# Changing a minibinder against cellular retinol-binding protein type II

The target was cellular retinol-binding protein type II: MPADFNGTWEMLSNDNFEDVMKALDIDFATRKIAVHLKQTKVIVQNGDKFETKTLSTFRNYEVNFVIGEEFDEQTKGLDNRTVKTLVKWDGDKLVCVQKGEKENRGWKQWIEGDLLHLEIHCQDKVCHQVFKKKN

The starting minibinder, which served as the first template, was: EEEEEGEEELEELKAEMERLLARLARRNPSIARLGRAVFRELLLRASSAVEREKLRYFVAVIRELVRIAEREARRRQ

Folding the sequences together gives this model.
């Protein structure tokens, strides 16, 4: 297991989220409100099998995947698209490509101590989120 | 030092937000639901001056969104 993502992770920061939302064609009013949402991630990892939940007071989002196995992901309640999603290991980091309408869409996720880092990108925009492991 | 005034301001912000969200919902119910969710979260943490400032800022955001939405409605008449 290259890295251990198991746990509950509470958001500490969410840098440049509006730019990525704009690249995903999220409307102005939604963007101005959504940057204020605080998110919690719950991850269950068994080998290369991941069960993930992103929780907030507005909406919960679930996505499950197996490393190396491409699947159709429906981003309901986010940007409402269907993308072909593939997650792979790059050393101890997860690297995800989301193929669809938008160029360069994907994310990277990694651990540094008790911090979970998530970079979300679309086109030339990058959002960096940091979460702290819940005790 | 400012606790009684803070409590009174908080009730005023709640009342204003309810009126603003009702106006916003007339044009976009989904955005209003999102705004309400964020407001509830900020309200739960509004026990310190720092957290109350965040709440005041958010109310200003919603107020501006309502003004924009209503200006657009007038242009379409």
């Amino acid at each position: 297991m290259p890295a251990d993502f198991n746990g509950t992770w509470e958001m500490l920061s969410n840098d440049n989220f509006e730019d990525v939302m704009k690249a995903l064609d999220i409307d102005f009013a939604t963007r101005k409100i959504a940057v204020h949402l605080k998110q919690t991630k719950v991850i269950v990892q068994n080998g290369d099998k991941f069960e993930t939940k992103t929780l907030s007071t507005f909406r919960n989002y679930e996505v499950n995947f197996v490393i190396g196995e491409e699947f159709d992901e429906q981003t309901k309640g986010l940007d409402n698209r269907t993308v072909k999603t593939l997650v792979k290991w790059d050393g101890d980091k997860l690297v995800c490509v989301q193929k669809g309408e938008k160029e360069n869409r994907g994310w990277k996720q990694w651990i540094e101590g008790d911090l979970l880092h998530l970079e979300i990108h679309c086109q030339d925009k990058v959002c960096h989120q940091v979460f702290k492991k819940k005790n | 030092e400012e606790e009684e005034e803070g409590e009174e301001e908080l009730e005023e912000l709640k009342a204003e937000m309810e009126r603003l969200l009702a106006r916003l919902a007339r044009r976009n119910p989904s955005i209003a639901r999102l705004g309400r969710a964020v407001f509830r979260e900020l309200l739960l943490r509004a026990s310190s001056a720092v957290e109350r400032e965040k709440l005041r800022y958010f109310v200003a955001v919603i107020r501006e969104l309502v003004r924009i939405a209503e200006r657009e409605a007038r242009r379409r008449q």

All structures and changes in binding described here were predicted by computer, and none was measured in the lab.

Trial 1. Binder Leu34 to Val, in helix 2, was paired with Phe58 to Lys, in helix 3. The variant's predicted grip on the target loosened greatly. Leu34 had rested against target Thr30, Ile33, Leu37 and Phe58, and the binder's own Phe58 against target Ile33 and His36. The variant could not be placed reliably, and this trial alone could not separate the two changes.

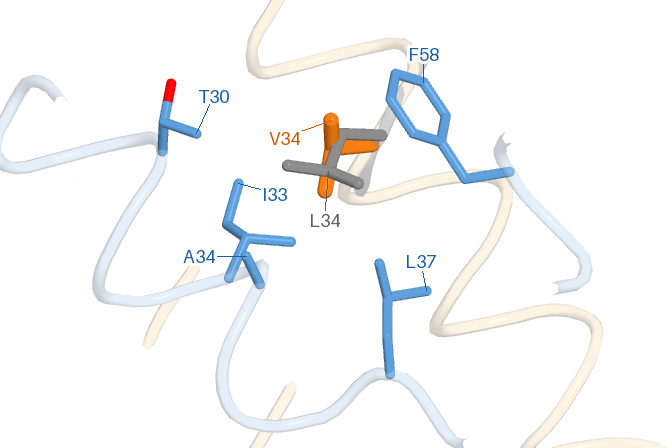
Leu34 to Val, with the variant overlaid on the template's pose, showing the old side chain in gray, the new in orange, and target Thr30, Ile33, Ala34, Leu37 and Phe58 in blue. In every panel, a dashed line is a polar contact in that particular model; the text follows the consensus of the predictions, so the two can differ.

Trial 2. What binder Leu34 to Val produced on its own was far weaker predicted binding, again without a dependable pose. Valine is just one carbon smaller, which suggests that this largely hydrophobic patch needed leucine's reach, although valine's poorer fit in helices may also have mattered.

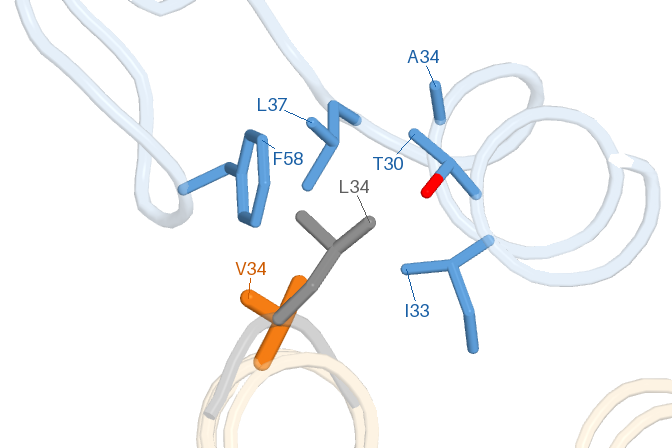
Leu34 to Val beside target Thr30, Ile33, Ala34, Leu37 and Phe58.

Trial 3. The variant with binder Arg33 to Glu and Leu65 to Val was predicted to bind better. In helix 2, Glu33 settled against target Phe58, which arginine had only grazed. In helix 3, Val65 kept leucine's contact with target Ala29 but gave up Phe28 and Ile33, while binder Ile31 left target Thr30. Neither change could be credited alone, and both entered the template.

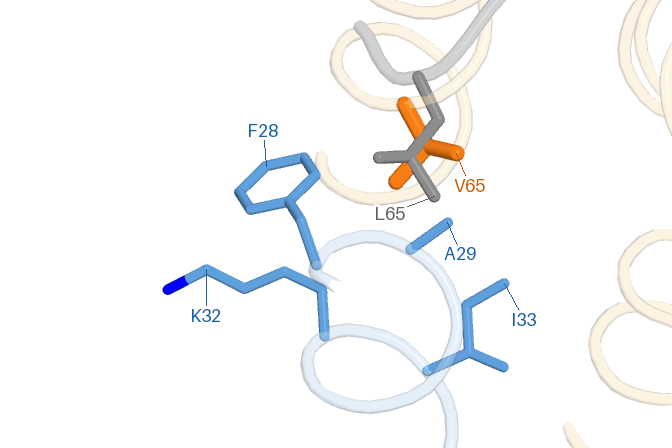
Leu65 to Val beside target Phe28, Ala29, Lys32 and Ile33.

Trial 4. With binder Val65 to Met, the modelled grip loosened sharply. Valine had sat against target Ala29, whereas the methionine variant had no trustworthy placement. A long, flexible side chain may have been hard to fit so near the target's helix.

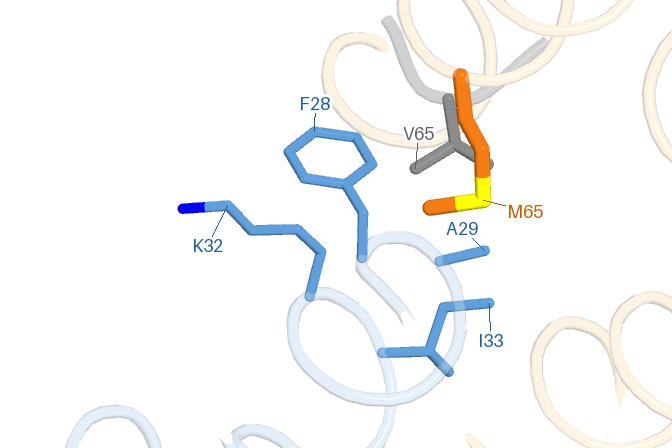
Val65 to Met near target Phe28, Ala29, Lys32 and Ile33.

Trial 5. Binder Ala37 to Lys, in helix 2, produced much weaker predicted binding. Lysine still lay against target loop residues Thr57 and Phe58, but the backbone hydrogen bond to Thr57 disappeared, as did the bond from binder Glu41 to the backbone of target Lys38. Target Thr30 also traded binder Leu34 for Ile31. The extra bulk probably kept the helix from seating closely.

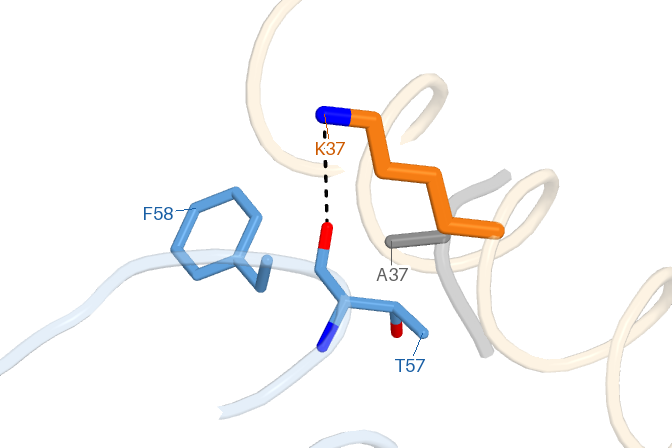
Ala37 to Lys next to target Thr57 and Phe58.

Trial 6. The variant with binder Leu34 to Glu and Val38 to Met was expected to bind far worse. In the template, these helix 2 residues together covered target Thr30, Ile33, Ala34, His36, Leu37 and Phe58. No reliable pose emerged for the variant. Burying a charge at position 34 was a plausible cost, though methionine's share remained unknown.

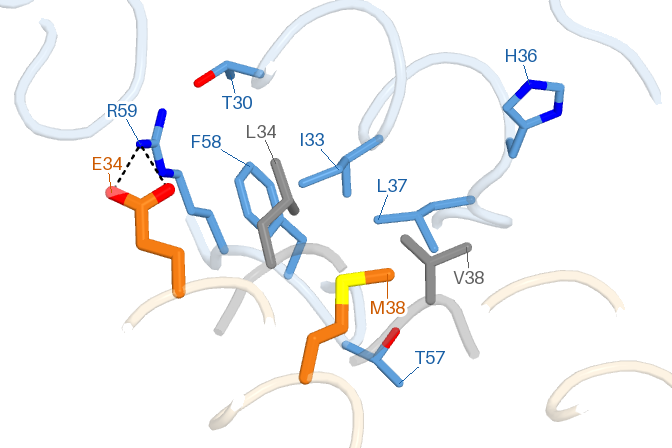
Leu34 to Glu and Val38 to Met among target Thr30, Ile33, His36, Leu37, Thr57, Phe58 and Arg59.

Trial 7. With binder Ala37 to Leu, the computed grip loosened. Leucine touched target Phe58 but lost both the packing and the backbone hydrogen bond with Thr57. Binder Glu33, Leu34 and Glu41 lost contacts too. As with lysine, a larger residue here seemed to disturb its neighbours along the helix.

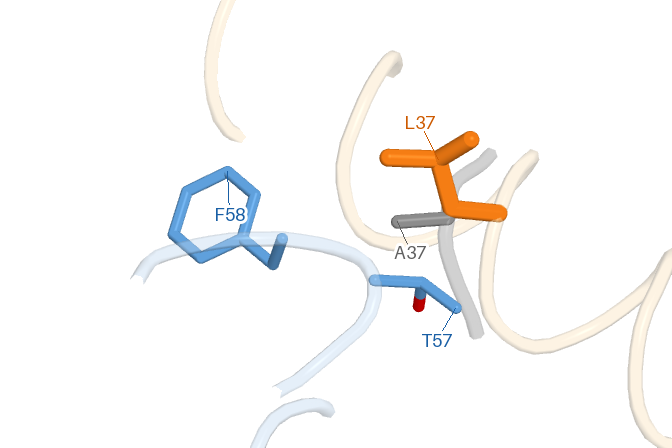
Ala37 to Leu next to target Thr57 and Phe58.

Trial 8. What binder Ser30 to Glu produced was tighter predicted binding. This helix 2 serine had scarcely reached target Phe58, while glutamate formed a salt bridge with target Arg59. The longer side chain apparently put a nearly idle position to work, and Glu30 joined the template.

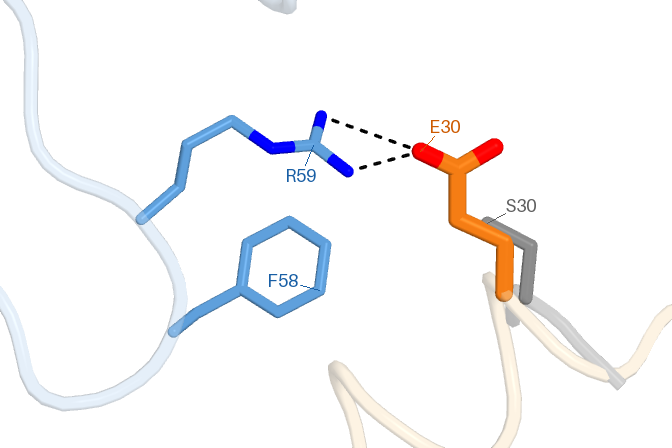
Ser30 to Glu near target Phe58 and Arg59.

Trial 9. The variant with binder Glu30 to Asn and Phe58 to Ala was predicted to bind far worse, and its position on the target was uncertain. Asparagine removed the charge that had paired with target Arg59, and alanine removed the ring that had covered target Ile33 and His36. Either loss could have contributed.

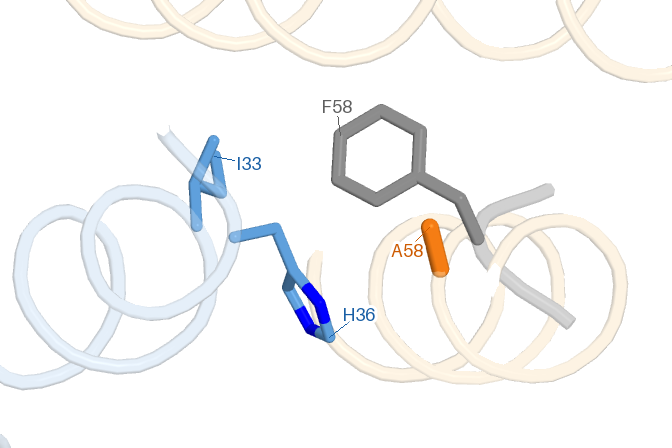
Binder Phe58 to Ala opposite target Ile33 and His36.

Trial 10. With binder Phe58 to Trp, the predicted grip loosened greatly. Phenylalanine had fitted against target Ile33 and His36, but tryptophan gave no convincing complex. Being aromatic was evidently not enough, and the larger double ring may have exceeded the available space.

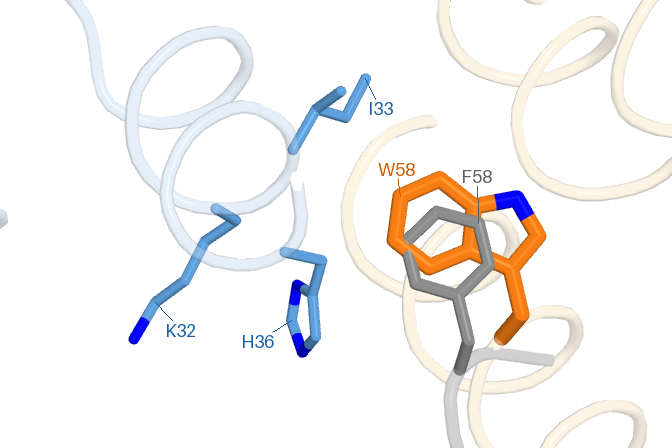
Binder Phe58 to Trp opposite target Lys32, Ile33 and His36.

Trial 11. Binder Ala37 to Thr with Phe58 to Met produced much weaker computed binding. Threonine stayed against target Thr57 and Phe58 but lacked the backbone hydrogen bond, and methionine kept target His36 while losing Ile33. Binder Val38 picked up target Ile33, and binder Val65 lost target Lys32. The missing hydrogen bond echoed the other replacements of Ala37, but neither change was isolated.

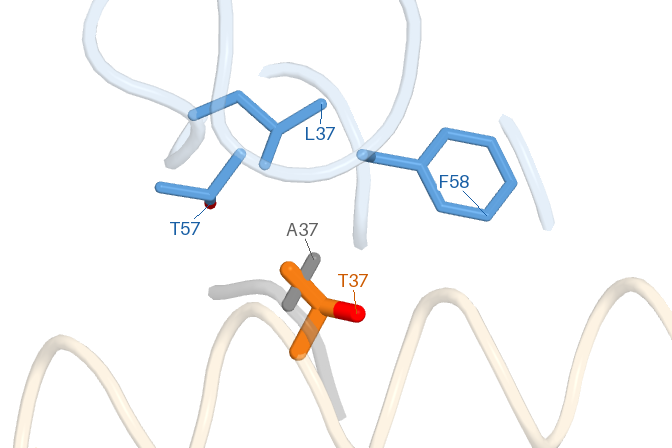
Ala37 to Thr beside target Leu37, Thr57 and Phe58.

Trial 12. The variant with binder Tyr57 to Leu and Phe58 to Asn was expected to bind far worse. Both helix 3 rings had leaned on target His36, with the phenylalanine also meeting target Ile33. Without them, no pose could be trusted. Smaller side chains, one of them polar, probably covered this surface poorly.

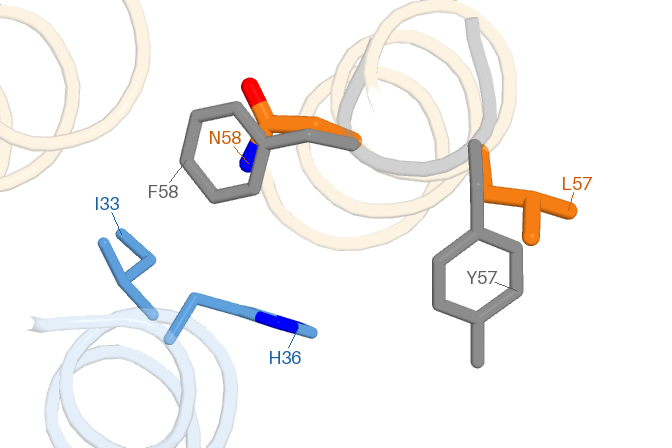
Binder Tyr57 to Leu and Phe58 to Asn opposite target Ile33 and His36.

Trial 13. With binder Glu33 to Ile, the modelled grip loosened. Both side chains lay against target Phe58, so the contacts did not explain the difference. One possibility is that negative charge was useful near target Arg59.

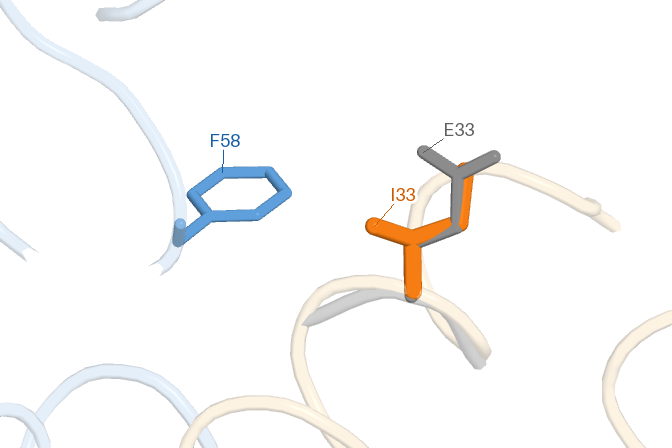
Binder Glu33 to Ile beside target Phe58.

Trial 14. What binder Ile62 to Val produced, in helix 3, was tighter predicted binding. Isoleucine had touched target Ile33, whereas valine made no consistent contact, so no new interaction accounted for the gain. Trimming the side chain may have let its neighbours settle more comfortably. Val62 was kept in the template.

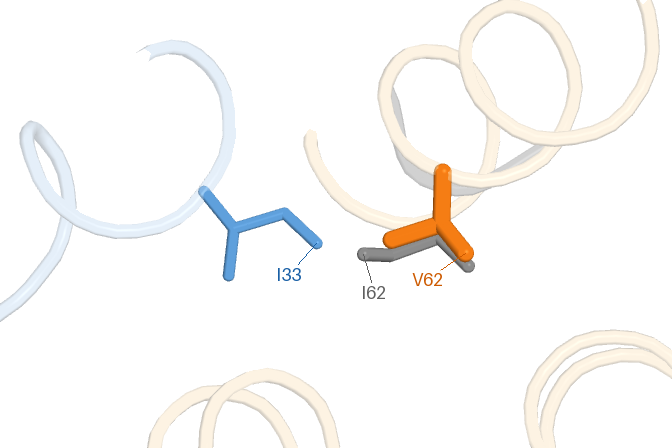
Ile62 to Val near target Ile33.

Trial 15. The variant with binder Glu30 to Leu was predicted to bind about as well as the template. It exchanged the salt bridge to target Arg59 for packing against target Phe58, suggesting that a hydrophobic contact could stand in for the charge pair. The template retained glutamate.

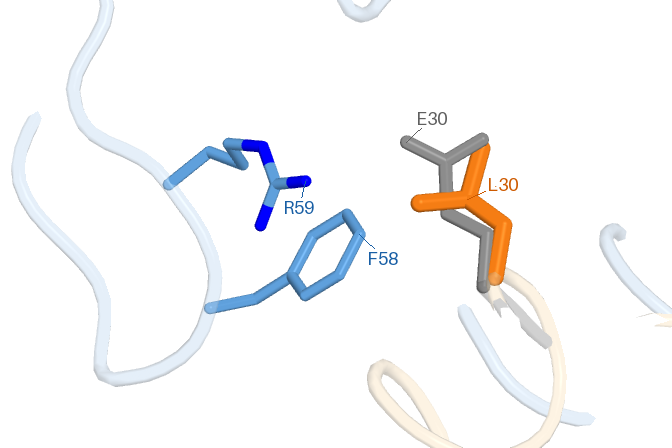
Glu30 to Leu near target Phe58 and Arg59.

Trial 16. With binder Glu41 to Ser and Phe58 to Met, the computed grip loosened. In helix 2, Glu41 had only brushed target Lys38 and Thr57, and serine rested on Thr57. Methionine preserved the contacts with target Ile33 and His36. Binder Glu33 even gained a salt bridge to target Arg59, and binder Val38 reached target Ile33, so the contacts left the decline unexplained.

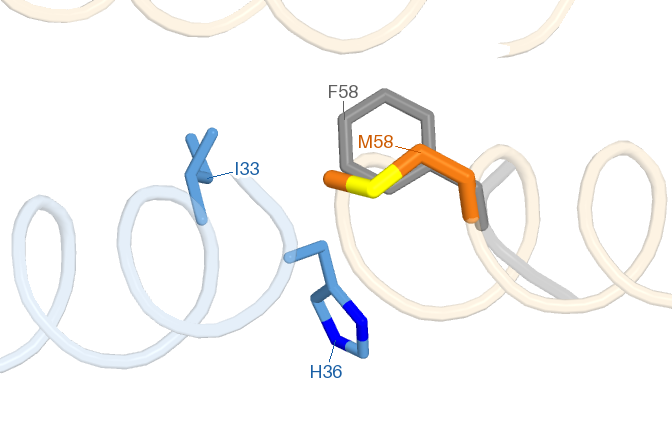
Binder Phe58 to Met opposite target Ile33 and His36.

Trial 17. Binder Ile31 to His, in helix 2, produced tighter predicted binding. Histidine kept isoleucine's packing against target Ala29 and added hydrogen bonds to target Asp27 and Thr30. Its ring probably suited this partly polar site because it could both pack and hydrogen bond. His31 entered the template.

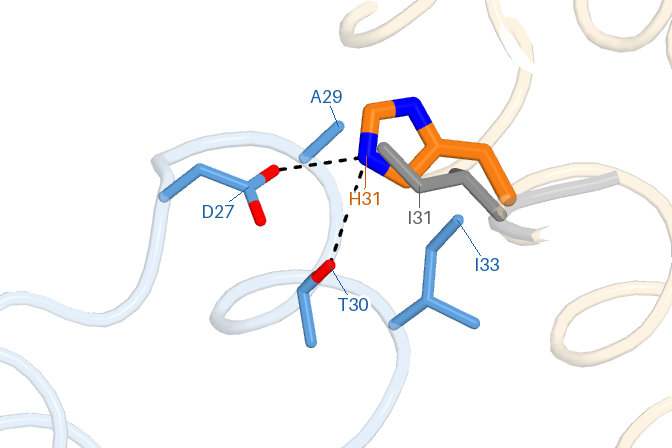
Ile31 to His among target Asp27, Ala29, Thr30 and Ile33.

Trial 18. The variant with binder Glu41 to Arg was expected to bind about equally. Arginine kept the contact with target Lys38 and added Thr57. Binder Glu33 paired with target Arg59, and binder Arg45 no longer sat near the like charge of target Lys38, but binder Glu30 lost its packing with target Phe58. These shifts may have cancelled out, and the template kept Glu41.

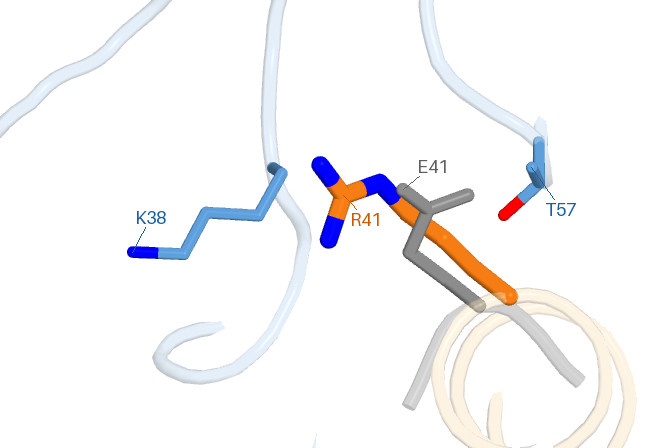
Glu41 to Arg beside target Lys38 and Thr57.

Trial 19. With binder Glu33 to Asp, the predicted grip neither tightened nor loosened appreciably. The shorter aspartate only skimmed target Phe58, where glutamate had rested. Since isoleucine had kept that contact yet fared worse, charge or polarity seemed to matter more here than packing. The template was unchanged.

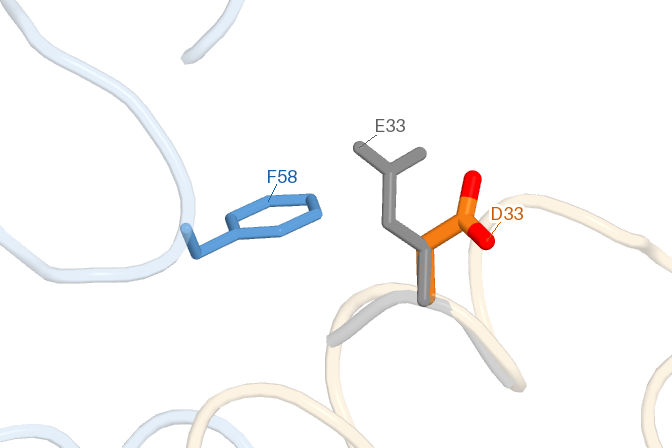
Glu33 to Asp beside target Phe58.

The best design overall came from trial 17. It carried Ser30 to Glu, Ile31 to His, Arg33 to Glu, Ile62 to Val and Leu65 to Val, and was predicted to bind far better than the starting design, with a confidently modelled interface.

Its sequence was: EEEEEGEEELEELKAEMERLLARLARRNPEHAELGRAVFRELLLRASSAVEREKLRYFVAVVREVVRIAEREARRRQ

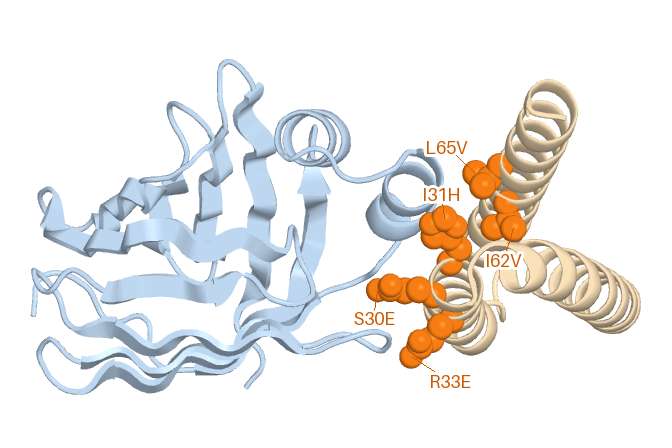
The whole final complex, with the target in pale blue, the binder in pale orange and the side chains that differ from the start as orange spheres.

For this target, the predictions favored a closely fitted, largely hydrophobic centre shared by binder helices 2 and 3. Leu34 lay against target Thr30, Ile33, Ala34 and Phe58, and binder Phe58 against target Ile33 and His36, with Val38 and Tyr57 also meeting His36. Position 37 did best with small alanine, the only residue tried there that preserved the backbone hydrogen bond to target Thr57.

Around that centre, the predictions favored histidine at binder position 31 for hydrogen bonds to target Asp27 and Thr30, and an acidic residue at 33. Position 30 accepted either glutamate reaching target Arg59 or leucine reaching target Phe58, while 41 tolerated either charge. Compact valine was favored at 62 and, with less certainty, at 65. The predictions argued against shortening binder Leu34, enlarging Ala37, replacing binder Phe58 even with the aromatic tryptophan, or placing isoleucine at 33 or methionine at 65.